Designing a Minibinder Against the Strand Edges of CcmA

An exposed β-strand poses a particular chemical problem. Its backbone offers hydrogen bonds that water can satisfy too, so a binder must align its own backbone with them while accommodating both oily and charged side chains. The site considered here, on the bacterial cell shape determination protein CcmA, presented two such stretches joined by a loop. All structures and outcomes below came from a prediction model and may not reflect real binding.

The target sequence was: MEMLKRTKSENDITDPAPGPVSAAGKTIIGRQVAIDGGIQGSEDLVIEGTVRGSIELEKFHLTVGTKGKVEAEIRAGNVTVSGQLKGNINALDRVDITKDADFNGEIKTKRISVEDGAYLKAVIEVERESQKKVEPVSKTNDSFASAPGKEPIPLVSEGDKGK

The starting binder, 76 residues long, was: GPPAAPYPGTLYVDLDEMPDVPRLKITIERRPDGLLRIPSAYYKRADAPEDEEDPSKWPPLRVVERDGVLYLVPAN

Predicted structure:
């Protein structure tokens, strides 16, 4: 039974965003390293080598560098892809697909950016997960959903002026 | 409109800038010809039933370009 001891401490009190949660540590998988298996951690990870399997970083940042080659299921807070990545990304907050990226697979995230030049084939699902949890203020859902609902989608731009 | 984006540019999607859209789903690819294509893009309306998970019942999105940035907007 390990472990809840630390679990209780950090999970339960998970210090409400203790700010420094992540920046302190960063792990780099170098170009000469190949990993076949699972990576689990609570810090930022940069991959310049080869990884196959799974990567779980909680809320921390995964970066696949330009020389990185990853074939994995990925769960992280943020993911930046600048190298080769094949698989599924589940990011809590953000995915950035940079111009040097070669991506194939599925992405679930709250926001995503795909730079011009990126080479990819993907199914991307973008979703805010907090909608249901803030439901305790259910009146918020009821009034906001109904009141502003006349605009079916909040556009970043003037939208469909073209057609 | 066609979902393929004929323009070069960065595609950006942020649901915090789309408060009336709880979810959207897109298929995207960049073909060997260099063009970004979005074969399908759909969004769930905020007033849709909460258990509505079938994207085929979601209204479509189209791509709009502004200043080199590509955005998704309602098609209808």

Below, residues numbered 94 or higher belong to the target and all others to the binder. The binder's first strand paired with Ile112 and Val114, and its second ran along Leu120, Ala122, Ile124 and Val126. The loop between them met Arg128. Each candidate was made from the best design so far and compared with it.

Candidate 1. Changing lysine 25 to arginine and threonine 27 to glutamate, both in the second strand, was predicted to strengthen the interaction. Arg25 rested on Val123 as lysine had, and Glu27, like threonine, only grazed Ala122 and Val123. Elsewhere Arg30 reached Gly117, while Pro22 lost a backbone hydrogen bond to Arg128 and Ile26 lost its packing against Ile124. These contacts did not explain the gain. Both substitutions were carried forward.

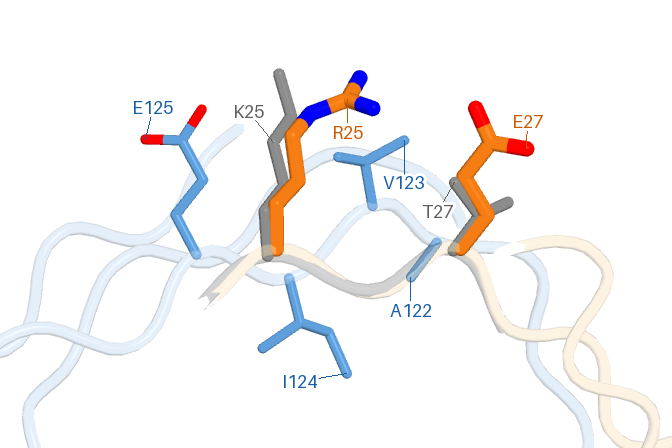
Lysine 25 to arginine and threonine 27 to glutamate beside Ala122 through Glu125, with old side chains gray, new ones orange and target residues blue. Throughout, dashed lines are the polar contacts of just the one model drawn; the description keeps to bonds found in a majority of the models.

Candidate 2. Aspartate 14 to arginine, in the first strand, was expected to lower affinity sharply. Both side chains lay against Arg111, but the substitution put a positive charge where a negative one had been, and the binder shifted on the target. Repulsion between the arginines was the probable cause. Asp14 was retained.

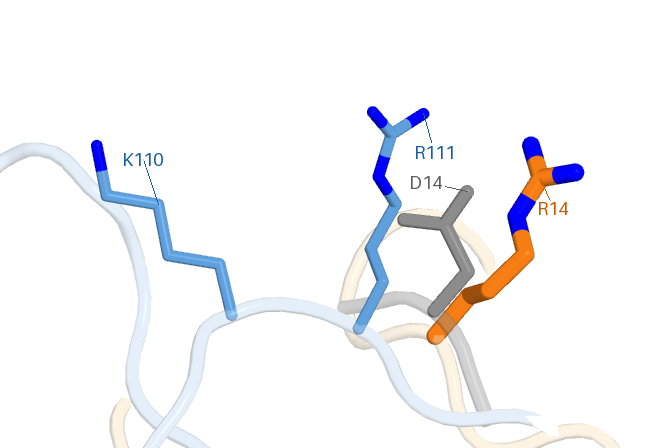
Aspartate 14 to arginine, with the target's Lys110 and Arg111.

Candidate 3. Leucine 15 to tyrosine with proline 19 to aspartate was a large predicted loss for binding. In the connecting loop, Leu15 had packed against Val126, Glu127 and Arg128, whereas Pro19 had scarcely reached Arg128. The model could not place the new binder reliably. Tyrosine may have been too bulky, or the loop may have needed proline's rigidity. Neither was kept.

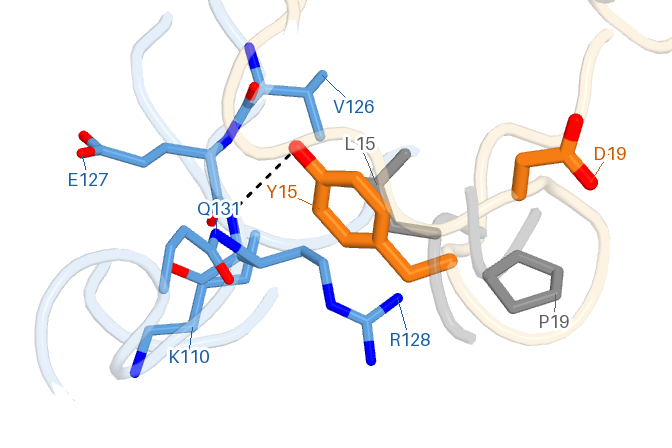
Leucine 15 to tyrosine and proline 19 to aspartate, with Lys110, Val126, Glu127, Arg128 and Gln131.

Candidate 4. For aspartate 16 to glutamate with leucine 24 to methionine, the prediction was little change in binding. Residue 16, in the loop, exchanged a glancing contact with Arg111 for one with Arg128. Met24 preserved the second strand's backbone hydrogen bond to Val126 but lacked leucine's packing there, while Pro22 regained its bond to Arg128. These small changes may have offset one another, and the pair was set aside.

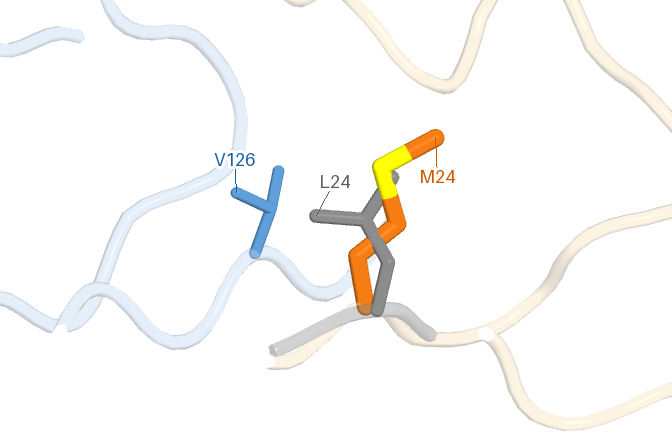
Leucine 24 to methionine, with the target's Val126.

Candidate 5. Leucine 24 to methionine, this time with isoleucine 26 to leucine, favored complex formation in the model. Both positions kept their backbone hydrogen bonds. Met24 packed on Val126, and Leu26 added packing on Ile124, although Arg25 drew away from Val123 and Ile28 from Ala122. The two nonpolar side chains may have fitted this oily patch well as a pair. Both entered the best design so far.

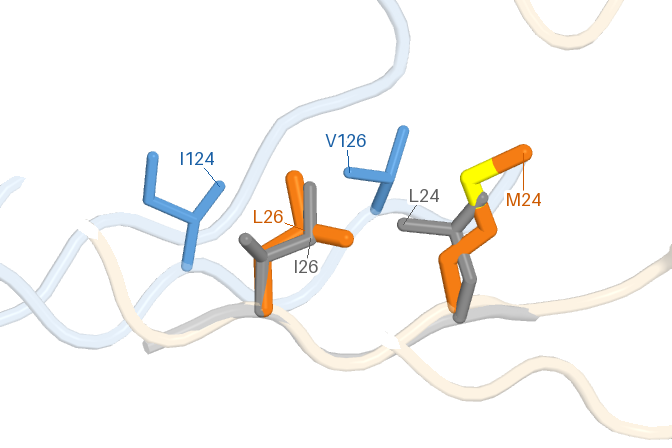
Leucine 24 to methionine and isoleucine 26 to leucine, with Ile124 and Val126.

Candidate 6. Replacing methionine 18 and valine 21 with isoleucine left the predicted interaction essentially alone. Both original loop residues had hydrogen-bonded to Arg128 through their backbones. Ile21 still did, but Ile18 made only slight contact, and Leu15 lost a backbone bond to Lys110. The loop apparently tolerated these conservative changes, which were not adopted.

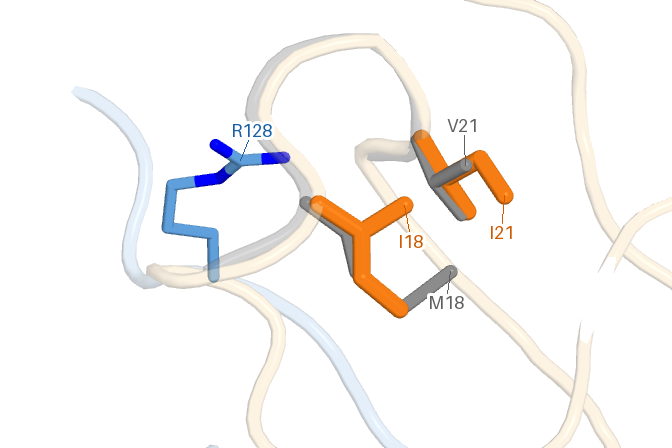
Methionine 18 to isoleucine and valine 21 to isoleucine, with Arg128.

Candidate 7. Leucine 26 to phenylalanine was expected to leave affinity intact. Phe26 kept both the backbone bond and the packing with Ile124. Arg25 and Ile28 recovered their contacts with Val123 and Ala122, while Leu15 and Asp16 lost theirs with Lys110. The site seemed to have room for an aromatic ring without rewarding it, so Leu26 stayed.

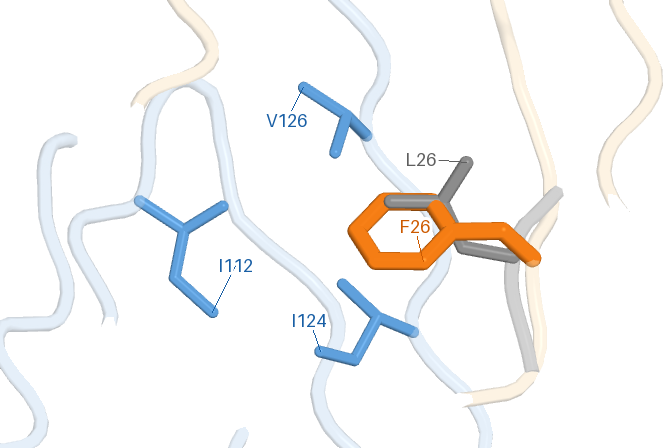
Leucine 26 to phenylalanine, with Ile112, Ile124 and Val126.

Candidate 8. Glycine 9 to proline with glutamate 27 to arginine was a severe computed loss for binding. Gly9, just ahead of the first strand, had hydrogen-bonded to Asp116 through its backbone, but Pro9 made no lasting target contact. Proline lacks an amide hydrogen and restricts the backbone, which plausibly explained the missing bond. Arg27 gained packing on Val123, though its charge reversal could also have done harm. Both were discarded.

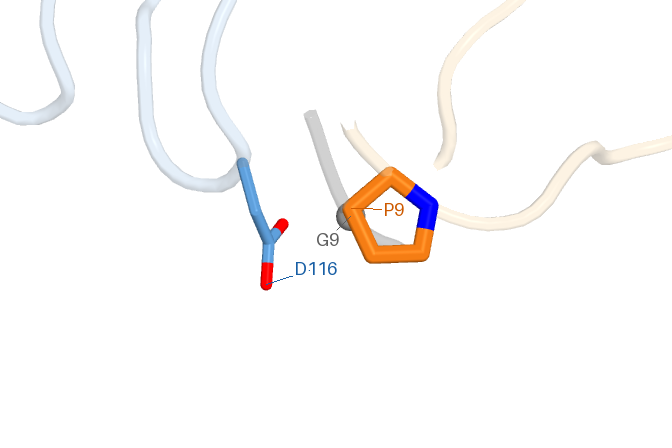
Glycine 9 to proline, with the target's Asp116.

Candidate 9. With valine 21 to aspartate and methionine 24 to leucine, the forecast was weaker binding. Asp21 packed against Arg128 and formed a salt bridge with it, but gave up valine's backbone hydrogen bond. Leu24 reproduced methionine's contacts with Val126, and Asp16 lost contact with Lys110. An exposed salt bridge may have been a poor exchange for the backbone bond, although the change at position 24 could have contributed. Val21 and Met24 remained.

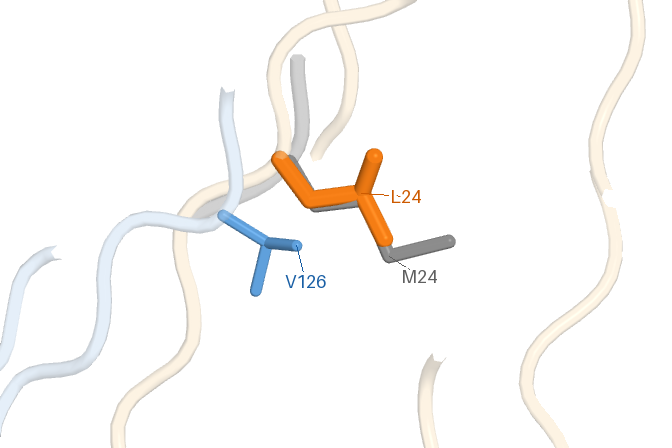
Methionine 24 to leucine, with the target's Val126.

Candidate 10. Valine 21 to tyrosine with arginine 30 to glutamine strongly disfavored complex formation in the prediction. Tyr21 lost the backbone bond to Arg128 and found no stable replacement. In the second strand, Gln30 stayed paired with Leu120 and hydrogen-bonded to the backbone of Ala118, but lacked arginine's packing on Asp116 and Gly117. Loss of the bond at position 21 again accompanied a poorer result, making it a reasonable but unproven suspect. The pair was dropped.

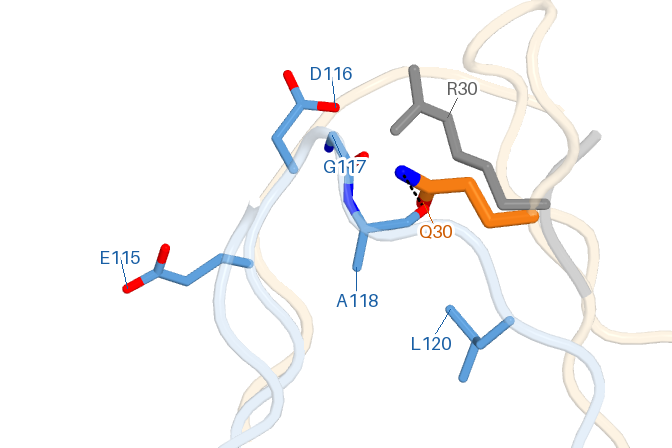
Arginine 30 to glutamine, with Glu115 through Ala118 and Leu120, the old binder overlaid on the new pose.

Candidate 11. Changing threonine 10 to lysine and tyrosine 12 to aspartate, both in the first strand, was predicted to weaken the interaction. Lys10 still packed on Glu115 and added a salt bridge, but lost threonine's hydrogen bond to the Asp116 backbone. Tyr12 had brushed Arg94 and Arg111 through Ser113, whereas Asp12 brushed only Ile112 and Ser113. Threonine and tyrosine both favor β-strands, so their removal may have destabilized this one. Neither substitution was kept.

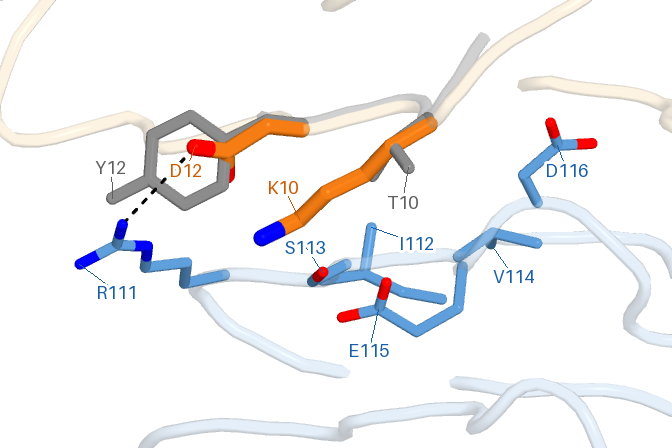
Threonine 10 to lysine and tyrosine 12 to aspartate, with Arg111 through Asp116, the old binder overlaid on the new pose.

Candidate 12. Proline 8 to histidine with leucine 26 back to isoleucine was expected to raise affinity. His8, like proline, lay only marginally against Asp116. Ile26 kept its backbone bond to Ile124 but lost leucine's packing. Elsewhere Arg25 and Ile28 regained Val123 and Ala122, and Arg30 bonded to the Glu115 backbone. The benefit may have come from these indirect adjustments, and it could not be assigned to either substitution. Both were carried forward.

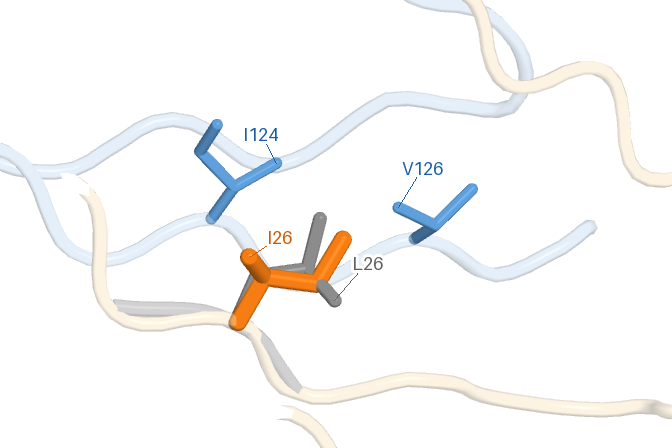
Leucine 26 to isoleucine, with Ile124 and Val126.

Candidate 13. Arginine 45 to proline was binding-neutral in the model. Neither side chain made sustained contact with the target from this loop position, which probably explained the indifference. Arg45 was left in place.

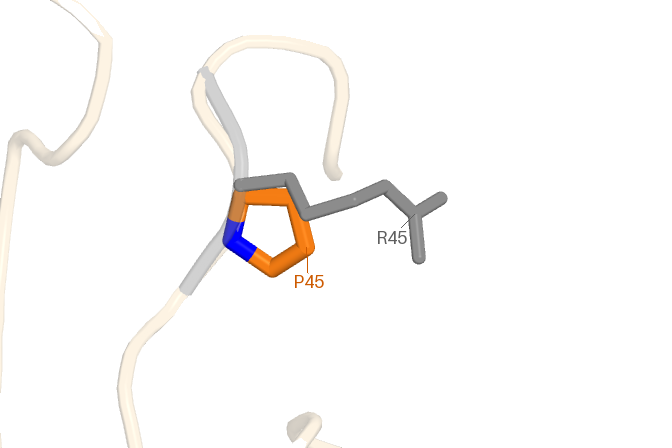
Arginine 45 to proline, with no target residue close enough to be drawn.

Candidate 14. For arginine 30 to glycine, the prediction was better binding. Arginine had packed along Asp116 through Ala118, formed a salt bridge with Asp116 and bonded to the backbones of Glu115 and Ala118. Glycine kept only the backbone pairing with Leu120. However, new backbone-to-backbone bonds joined Gly9 to Asp116 and Arg31 to Ala118, and Ile28 packed on Val114. Removing the side chain probably let the two backbones approach more closely, as the bulkier glutamine would not have allowed. Gly30 joined the best design so far.

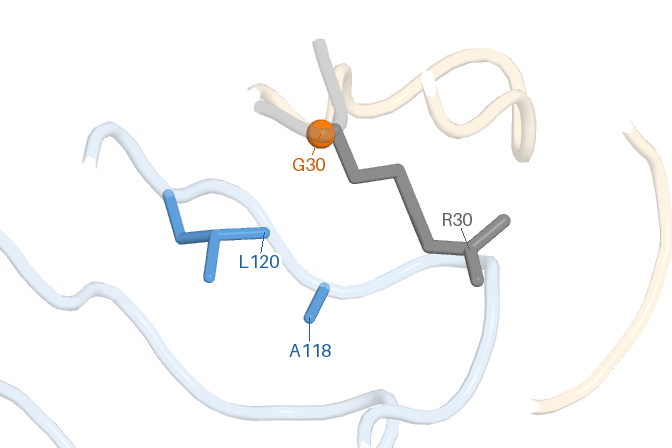
Arginine 30 to glycine, with Ala118 and Leu120, the old binder overlaid on the new pose.

Candidate 15. Valine 13 to isoleucine with arginine 25 to aspartate was computed to disfavor complex formation heavily. Ile13 stayed paired with Ile112 but no longer packed on Val126. Asp25 lost arginine's packing on Val123 and the salt bridge it had by then formed with Glu125. The binder shifted, with Leu15 and Arg23 both losing packing on Glu127. Repulsion between Asp25 and Glu125, crowding at position 13, or both could have been responsible. The pair was rejected.

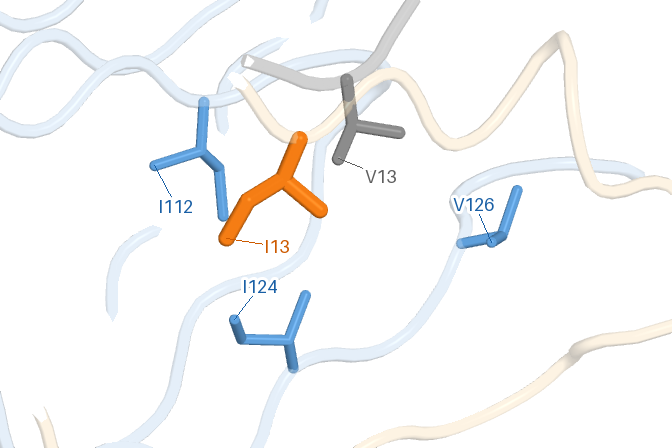
Valine 13 to isoleucine, with Ile112, Ile124 and Val126.

Candidate 16. Tyrosine 12 to leucine with leucine 36 to histidine weakened the modelled interaction. Leu12 lost tyrosine's light contact with Arg94. In the third strand, His36 still touched Asp116 and bonded to the Glu115 backbone, but gave up leucine's packing on Val114. Gly9 lost its backbone pairing with Asp116, while Asp14 gained a salt bridge with Arg111. A polar ring may have been poor cover for Val114, though Leu12 could share the blame. Neither was retained.

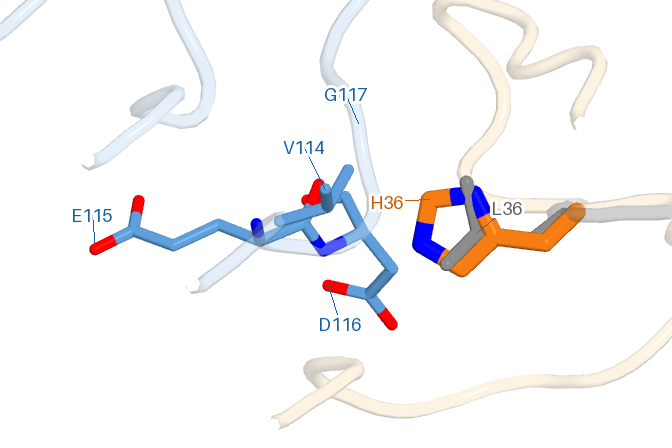
Leucine 36 to histidine, with Val114 through Gly117, the old binder overlaid on the new pose.

Candidate 17. Threonine 10 to asparagine with tyrosine 12 to aspartate was expected to lower affinity. Asn10 kept the packing on Glu115 and bonded to the Asp116 backbone, and both Asp12 and Asp14 formed salt bridges with Arg111. Against these gains, Gly9 lost its pairing with Asp116 and Met24 its packing on Val126. Asparagine and aspartate are poor strand formers, which may have outweighed the added polar contacts. Both were discarded.

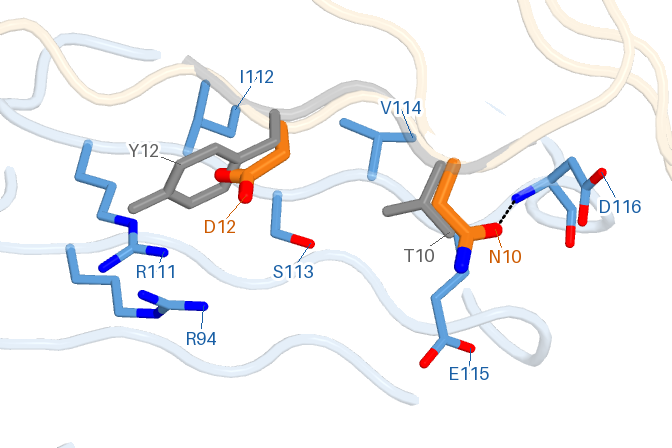
Threonine 10 to asparagine and tyrosine 12 to aspartate, with Arg94 and Arg111 through Asp116.

Candidate 14 was therefore the best overall, with a confidently modelled interface and far better predicted binding than the start. It carried proline 8 to histidine, leucine 24 to methionine, lysine 25 to arginine, threonine 27 to glutamate and arginine 30 to glycine.

Its sequence was: GPPAAPYHGTLYVDLDEMPDVPRMRIEIEGRPDGLLRIPSAYYKRADAPEDEEDPSKWPPLRVVERDGVLYLVPAN

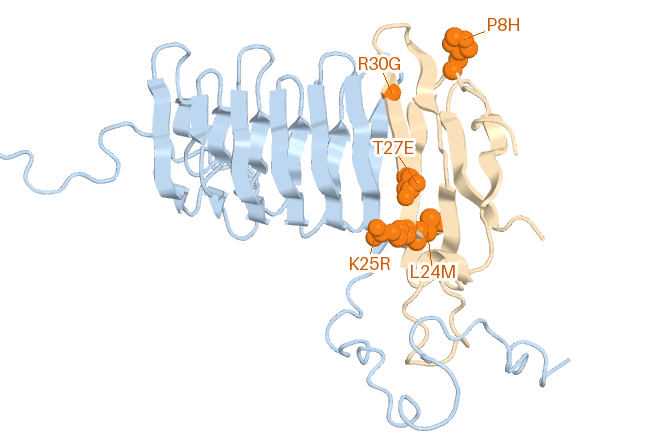
The final complex, with the target pale blue, the binder pale orange and side chains that differ from the start shown as orange spheres.

Taken together, the predictions favored extended backbone pairing, with binder positions 9, 11 and 13 against Asp116, Val114 and Ile112, and positions 24, 26, 28, 30 and 31 against Val126 back to Ala118. Glycine suited both 9 and 30, the latter being the only gain traced to a single substitution. Nonpolar side chains at 11, 13, 15, 24, 28 and 36 covered the target's valines and isoleucines, while position 26 accepted isoleucine, leucine or phenylalanine. The favored charges complemented the target: Asp14 near Arg111, Arg23 at Glu127 and Arg25 at Glu125. The connecting loop did best with its backbone bonded to Arg128 and valine or isoleucine at 21.

The predictions argued most clearly against a positive charge at 14. With less certainty, because the substitutions came in pairs, they disfavored proline at 9, tyrosine at 15 or 21, aspartate at 21 or 25, histidine at 36, and replacement of Thr10 or Tyr12. They repeatedly preferred intact backbone hydrogen bonds to an additional salt bridge.